# A helical minibinder against a GlxA family regulator

Let us begin with a leucine. It sat in a helix of our target, a Streptomyces GlxA family transcriptional regulator with an amidase domain, and two helices of an 88-residue minibinder met around it. Every structure you will hear about, and every gain, loss or tie, was calculated rather than measured.

Target sequence, possibly a single domain: MAQQHSHTGELRDGPQPGYPRSLRAALAFIEANLAEHISLGGIAGAAGCSPRTLSSAFRGRLGPSPMSYVRNLRLDRIREDILASSDPVGTIAYRWGVSHLGRFAGEYRDRFAELPSDTAARR

Starting binder: DDEEALRAVARIARRMIRDFRRAREEGRGGLRYAKRAQYDLDELARILAESRIEERVYEPLSDFLDYLWFFVMRFEREVAEREEEEEE

Predicted starting complex, target first:
Amino acid sequence: MAQQHSHTGELRDGPQPGYPRSLRAALAFIEANLAEHISLGGIAGAAGCSPRTLSSAFRGRLGPSPMSYVRNLRLDRIREDILASSDPVGTIAYRWGVSHLGRFAGEYRDRFAELPSDTAARR
Amino acid sequence: DDEEALRAVARIARRMIRDFRRAREEGRGGLRYAKRAQYDLDELARILAESRIEERVYEPLSDFLDYLWFFVMRFEREVAEREEEEEE
């Protein structure tokens, strides 16, 4: 069952191949549970495939591993929330399932070229 | 500059301890102090992220930051629940 169309906000507008059913299920599961604990096994279970098959599909179609994809999506949502509210950064990060605050700050900087506190200072 | 960063960390940590004490003592007004601790935590995290502290010193401080972070999140919930009980 090969069906090709774009599904998520992580993918830019434009011509892109459709995703296999298992990958679409994985992406839907991730989005639905993004603020909760997510494990590779949990994503694979939702997708109806092995962790190995899941990781291969992510590498082939998206680039990052499943858990890197989750991390990147969380960083995007945290940035959106920082810009949309006056809540403390640590509180927002906690809400989105961040587990290591210092590591999060570095990962955020790597993705956005500024610290979360820098983003917050502009609100 | 490492010395300056560590002094700032110590200053903020002392302030957070003071705010925790006030939040426990003040009943209805205590949530305000718990929220201030959250902003203090943001400043602490920023200082550590910008620092050039040696890894052997940085790593334990980063672990301590995670401990404080978890504590602050739970503490706010405890203070909020106490204030709800007092309103009954």

That leucine was L101. The binder's A45, on helix 2, and L65, on helix 3, rested against it, while D66 hydrogen-bonded to its backbone. Nearby, the binder's W69 lay across the target from G90 to L101. Each trial began from the best design so far, at first this starting binder.

## Trial 1: R46E/L65V/M73A

R46E/L65V/M73A was predicted to diminish binding greatly. R46 had rested on the target's S117, L65 on L101, and M73 on T91 and Y94. With one charge reversed and two hydrophobic side chains shortened, no reliable complex emerged, and we could not single out a cause.

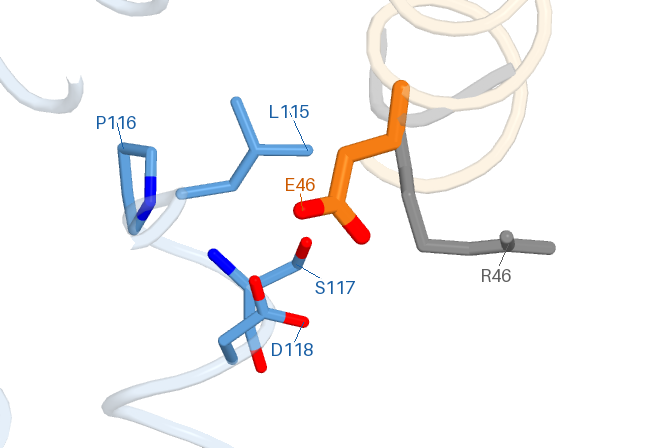
R46E near target L115, P116, S117 and D118, overlaid on the earlier pose, with the old side chain gray, the new one orange and target residues blue. Here and below, any dashes link polar atoms that lie close in one sampled model; the text goes by what most predictions agree on, which may be fewer bonds.

## Trial 2: Y39F/A49L/L65A

Y39F/A49L/L65A scored far below the starting design. Phenylalanine lacked the hydroxyl with which Y39 could bond to the backbone of target S86. Leucine added bulk where A49 met target R109 and L115, and alanine offered L101 less surface. Any of these might have mattered, but the binder's placement was too uncertain to tell.

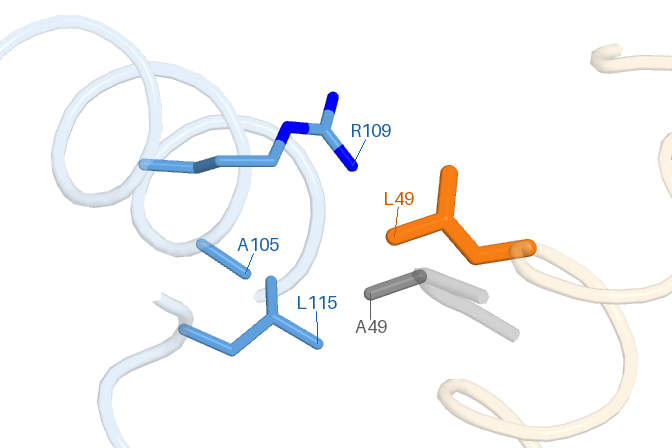
A49L beside target A105, R109 and L115, overlaid on the earlier pose.

## Trial 3: Y39E/E50M/Y58Q

Y39E/E50M/Y58Q brought a plain predicted loss. E39 gave up the bond to target S86 and only grazed P88, while Q58 lost the tyrosine's faint touch on G102. M50 still leaned on target L115 and removed a negative charge near D118, but any relief was apparently outweighed.

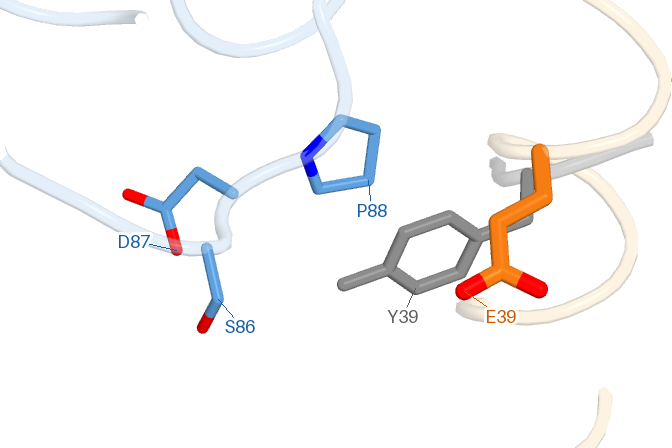
Y39E beside target S86, D87 and P88.

## Trial 4: Y39N

Y39N alone was predicted to be very damaging. Tyrosine had reached the target's S86 and P88, whereas the asparagine variant found no dependable position. Asparagine is short and a poor helix former, so it may have unsettled helix 2.

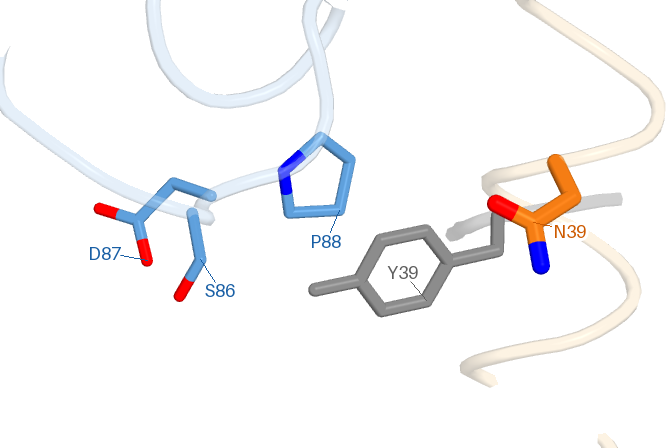
Y39N beside target S86, D87 and P88.

## Trial 5: L65N

L65N was predicted to impair binding severely. L65 had made a hydrophobic contact with target L101, and the variant could not be placed with confidence. An amide would probably pay to shed its water here without finding a hydrogen-bond partner.

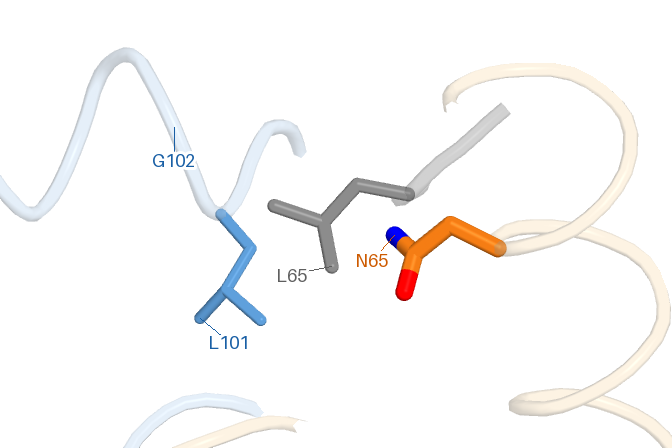
L65N near target L101 and G102, overlaid on the earlier pose.

## Trial 6: Y39W/D42A/D66G

Y39W/D42A/D66G produced a large predicted loss. D42 had hydrogen-bonded to the backbone of target V89 and G90, and D66 to H100 and the L101 backbone. Both carboxylates went, a flexible glycine entered helix 3, and a larger ring replaced the tyrosine by target P88. No convincing complex remained to separate these effects.

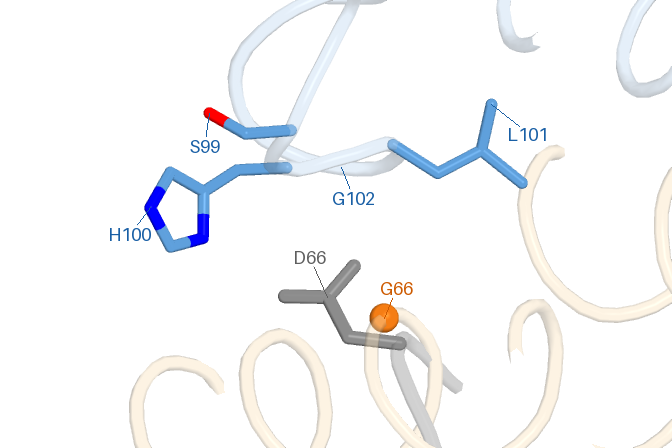
D66G near target S99, H100, L101 and G102, overlaid on the earlier pose.

## Trial 7: M73S

M73S scored far below the starting design. Methionine had covered the target's T91 and Y94, and with serine the binding arrangement became uncertain. We can infer that a small polar group was a poor replacement for that long, pliable hydrophobic chain.

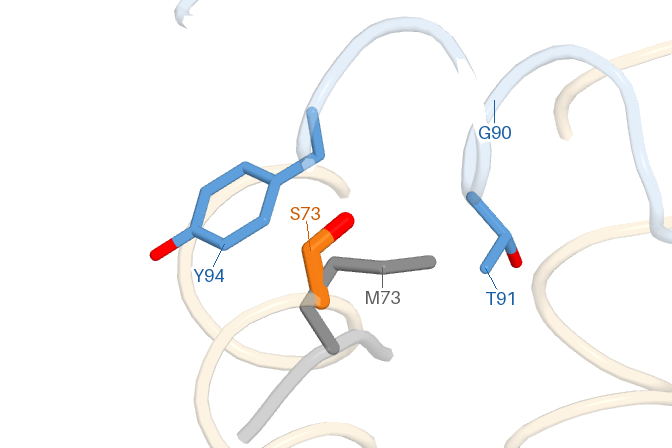
M73S beside target G90, T91 and Y94.

## Trial 8: S62D

For S62D, the prediction was sharply diminished binding. Serine had only brushed the target's G102, yet aspartate left no reliable complex. Perhaps there was little room for a larger group, let alone a charged one.

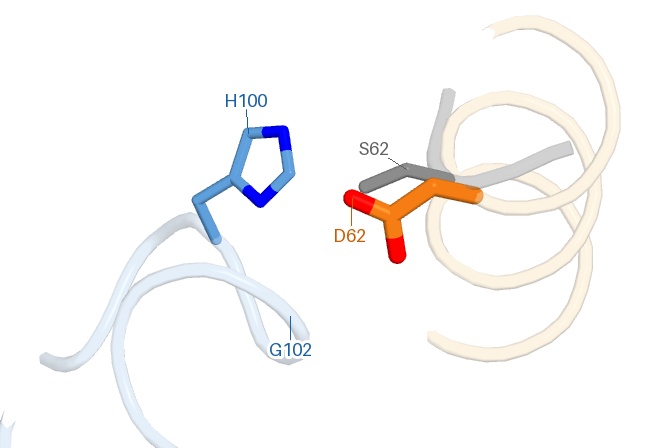
S62D beside target H100 and G102.

## Trial 9: L65Q

L65Q was predicted to be highly damaging. The complex again became uncertain once L65 no longer met target L101. Since glutamine is longer than asparagine and more comfortable in a helix, polarity was the likelier shared problem.

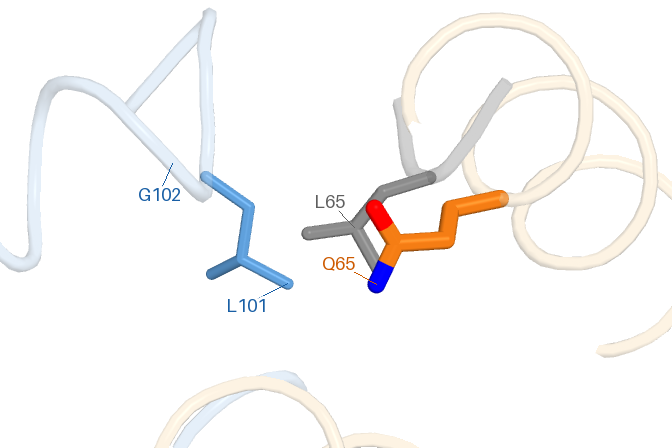
L65Q near target L101 and G102, overlaid on the earlier pose.

## Trial 10: K35E/Y39Q/A80E

K35E/Y39Q/A80E was predicted to improve binding, and it became the best design so far. Curiously, none of the new side chains held a steady contact, and the tyrosine's links to target S86 and P88 were gone. Instead, the binder's D42 left P88 and V89 for S117, while R46 gained packing on L115 and a salt bridge to D118.

That new pairing plausibly helped, though no single substitution could take the credit. The tyrosine, at least, was dispensable in this combination.

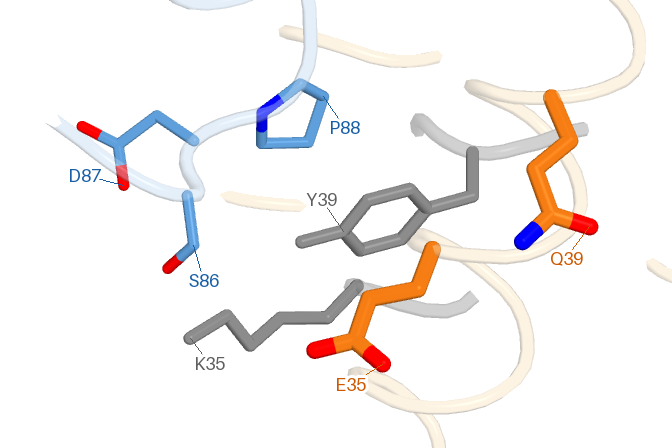
Y39Q and K35E, with target S86, D87 and P88.

## Trial 11: S62I

S62I scored far below the best design so far. Serine now had no steady target contact, so there was no obvious bond to lose, yet the isoleucine variant had no trustworthy placement. Because both a charged and a hydrophobic replacement had fared poorly, size was a reasonable suspect.

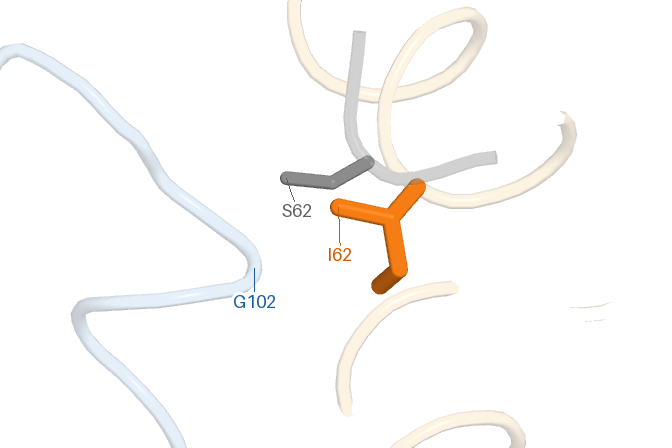
S62I beside target G102.

## Trial 12: L65V

L65V was predicted to boost binding and was carried forward. Valine itself hardly reached target L101, but the binder's L41 and A45 now packed against that leucine. The smaller side chain may have let helix 2 settle closer while, unlike the amides, keeping the neighbourhood hydrophobic. This substitution had also been part of the large predicted loss in trial 1, which shows how little a combination tells us about each member.

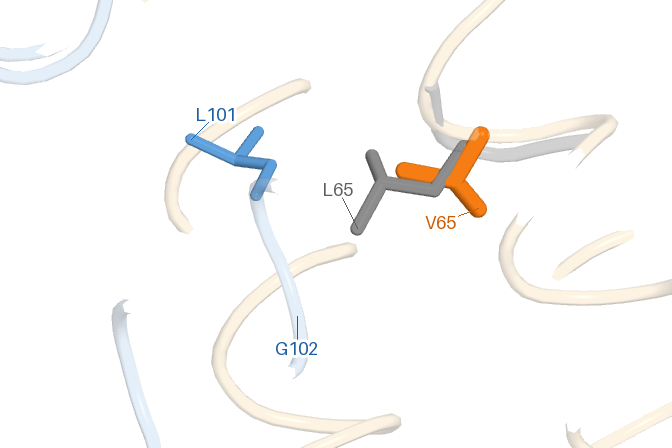
L65V beside target L101 and G102.

## Trial 13: S62I

S62I, now on the V65 background, was predicted to impair binding greatly. Where serine had made no lasting contact, isoleucine met the target's L40, outside the original site. The whole binder had shifted, and its Y58 no longer lay against target R103. This was consistent with extra bulk fitting poorly in the earlier arrangement.

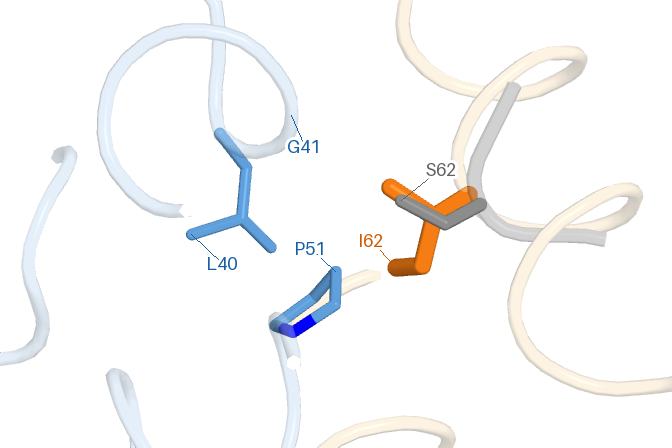
S62I with target L40, G41 and P51, the old binder overlaid on the new pose.

## Trial 14: A45S/R46E/E50K

A45S/R46E/E50K gave a steep predicted loss. A45 had touched target L101, E50 had leaned on L115, and R46 had engaged L115, S117 and D118. Glutamate at 46 could turn the attraction to D118 into repulsion, but with several changes and no credible complex, that remained a guess.

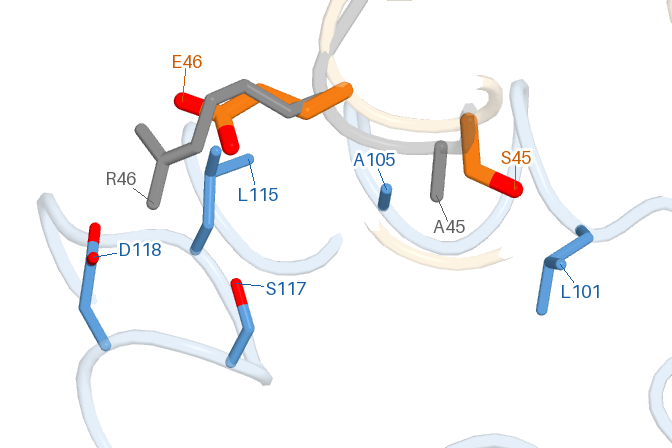
R46E and A45S near target L101, A105, L115, S117 and D118, overlaid on the earlier pose.

## Trial 15: D42S

D42S scored plainly below the best design so far. Aspartate had rested on target S117, whereas serine only skimmed S117 and V89. The shorter side chain probably filled this space less well, and the lost charge may also have mattered.

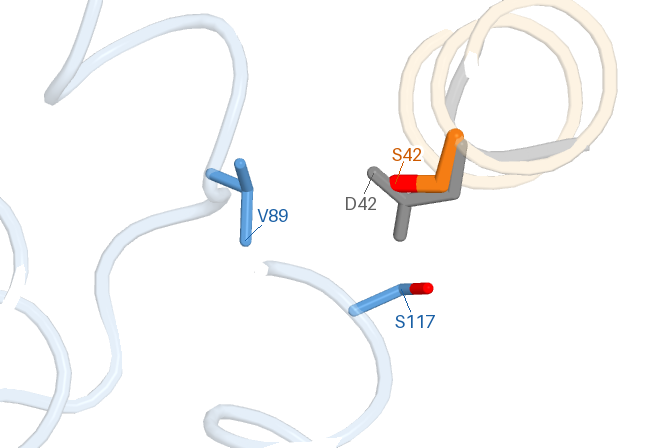
D42S beside target V89 and S117.

## Trial 16: A45S/R46E/E76L

A45S/R46E/E76L was predicted to be very damaging, although new contacts formed. S45 hydrogen-bonded to the backbone of target L101 and A105, and E46 bonded to S117 while lying against A105, L115 and P116. However, the salt bridge to D118 disappeared, both Q38 and position 76 lost their bonds to target T91, and the binder's L41 left L101. The new bonds apparently could not compensate.

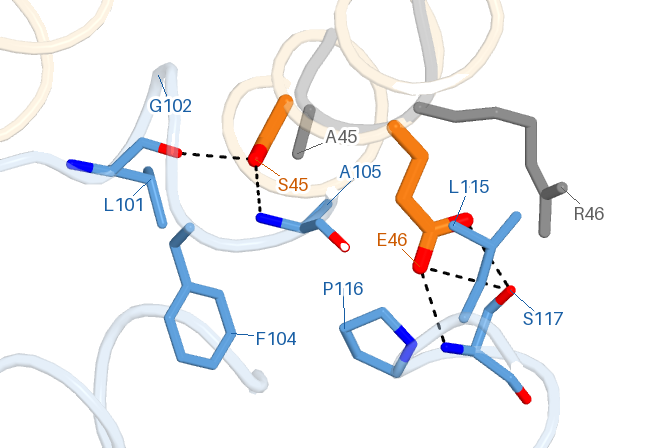
R46E and A45S among target L101, G102, F104, A105, L115, P116 and S117.

## Trial 17: E76T

E76T was predicted to be tolerated, with essentially no change, and was not kept. Threonine lost the glutamate's hydrogen bond to target T91, while the binder's M73 gained contact with G90. Either that bond contributed little or the new packing offset it.

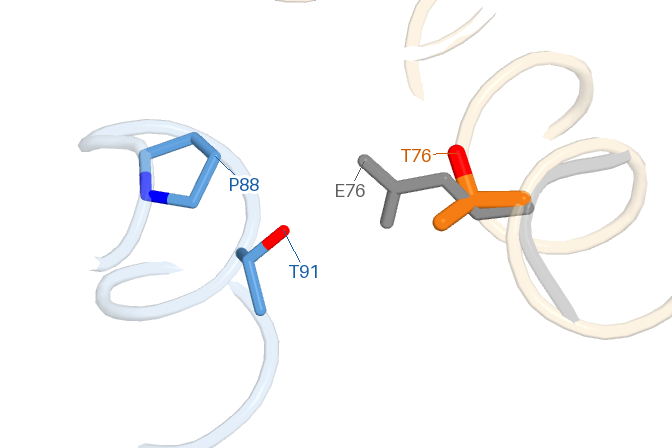
E76T near target P88 and T91.

## Trial 18: W69I

With W69I came a large predicted loss. Tryptophan had spanned the target's G90, A93, Y94, V98, S99, H100 and L101, and hydrogen-bonded to the G90 backbone. Isoleucine has neither the broad ring nor its NH donor, which probably explained why no well-defined complex remained.

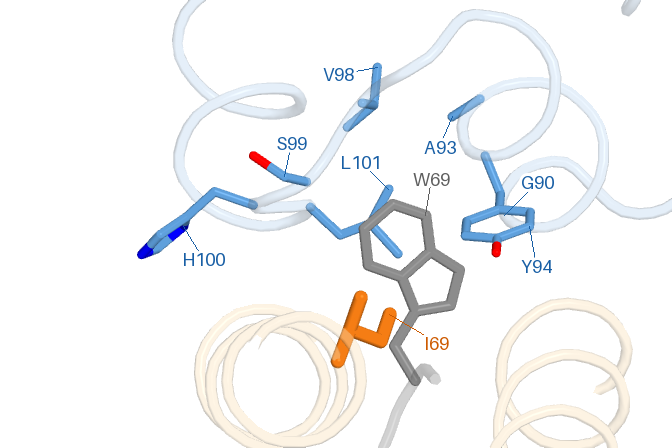
W69I among target G90, A93, Y94, V98, S99, H100 and L101.

## What this target wants

The best design overall came from trial 12 and carried K35E/Y39Q/L65V/A80E. It scored far above the start, with a confidently predicted interface.

Final binder: DDEEALRAVARIARRMIRDFRRAREEGRGGLRYAERAQQDLDELARILAESRIEERVYEPLSDFVDYLWFFVMRFEREVEEREEEEEE

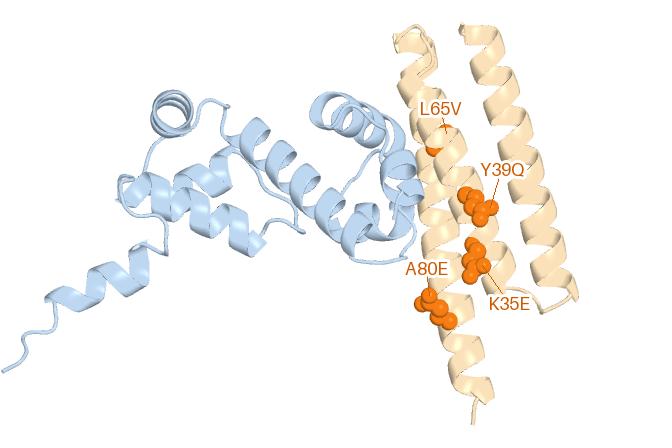
The final complex, with the target pale blue, the binder pale orange and side chains that differ from the start as orange spheres.

So what did the predictions favor? On binder helix 3, they favored tryptophan at 69 across the target's G90 to L101 surface, and methionine at 73 over T91 and Y94. Around target L101 they preferred a hydrophobic group of L41, A45 and a compact V65, with a small serine nearby at 62. D66 supplied hydrogen bonds to target H100 and L101, though it was never changed alone.

On helix 2, aspartate was preferred to serine at 42, and R46 paired with target D118, although reversing its charge was tested only in combinations. The binder's Q38 bonded to target T91, and its E55 and Y58 engaged R103. The bond from E76 appeared expendable.

The predictions argued against amides at 65, larger residues at 62, asparagine at 39, serine at 73 and isoleucine at 69. Both predicted gains came with new contacts made by unchanged residues, so remember to look beyond the side chain you replace.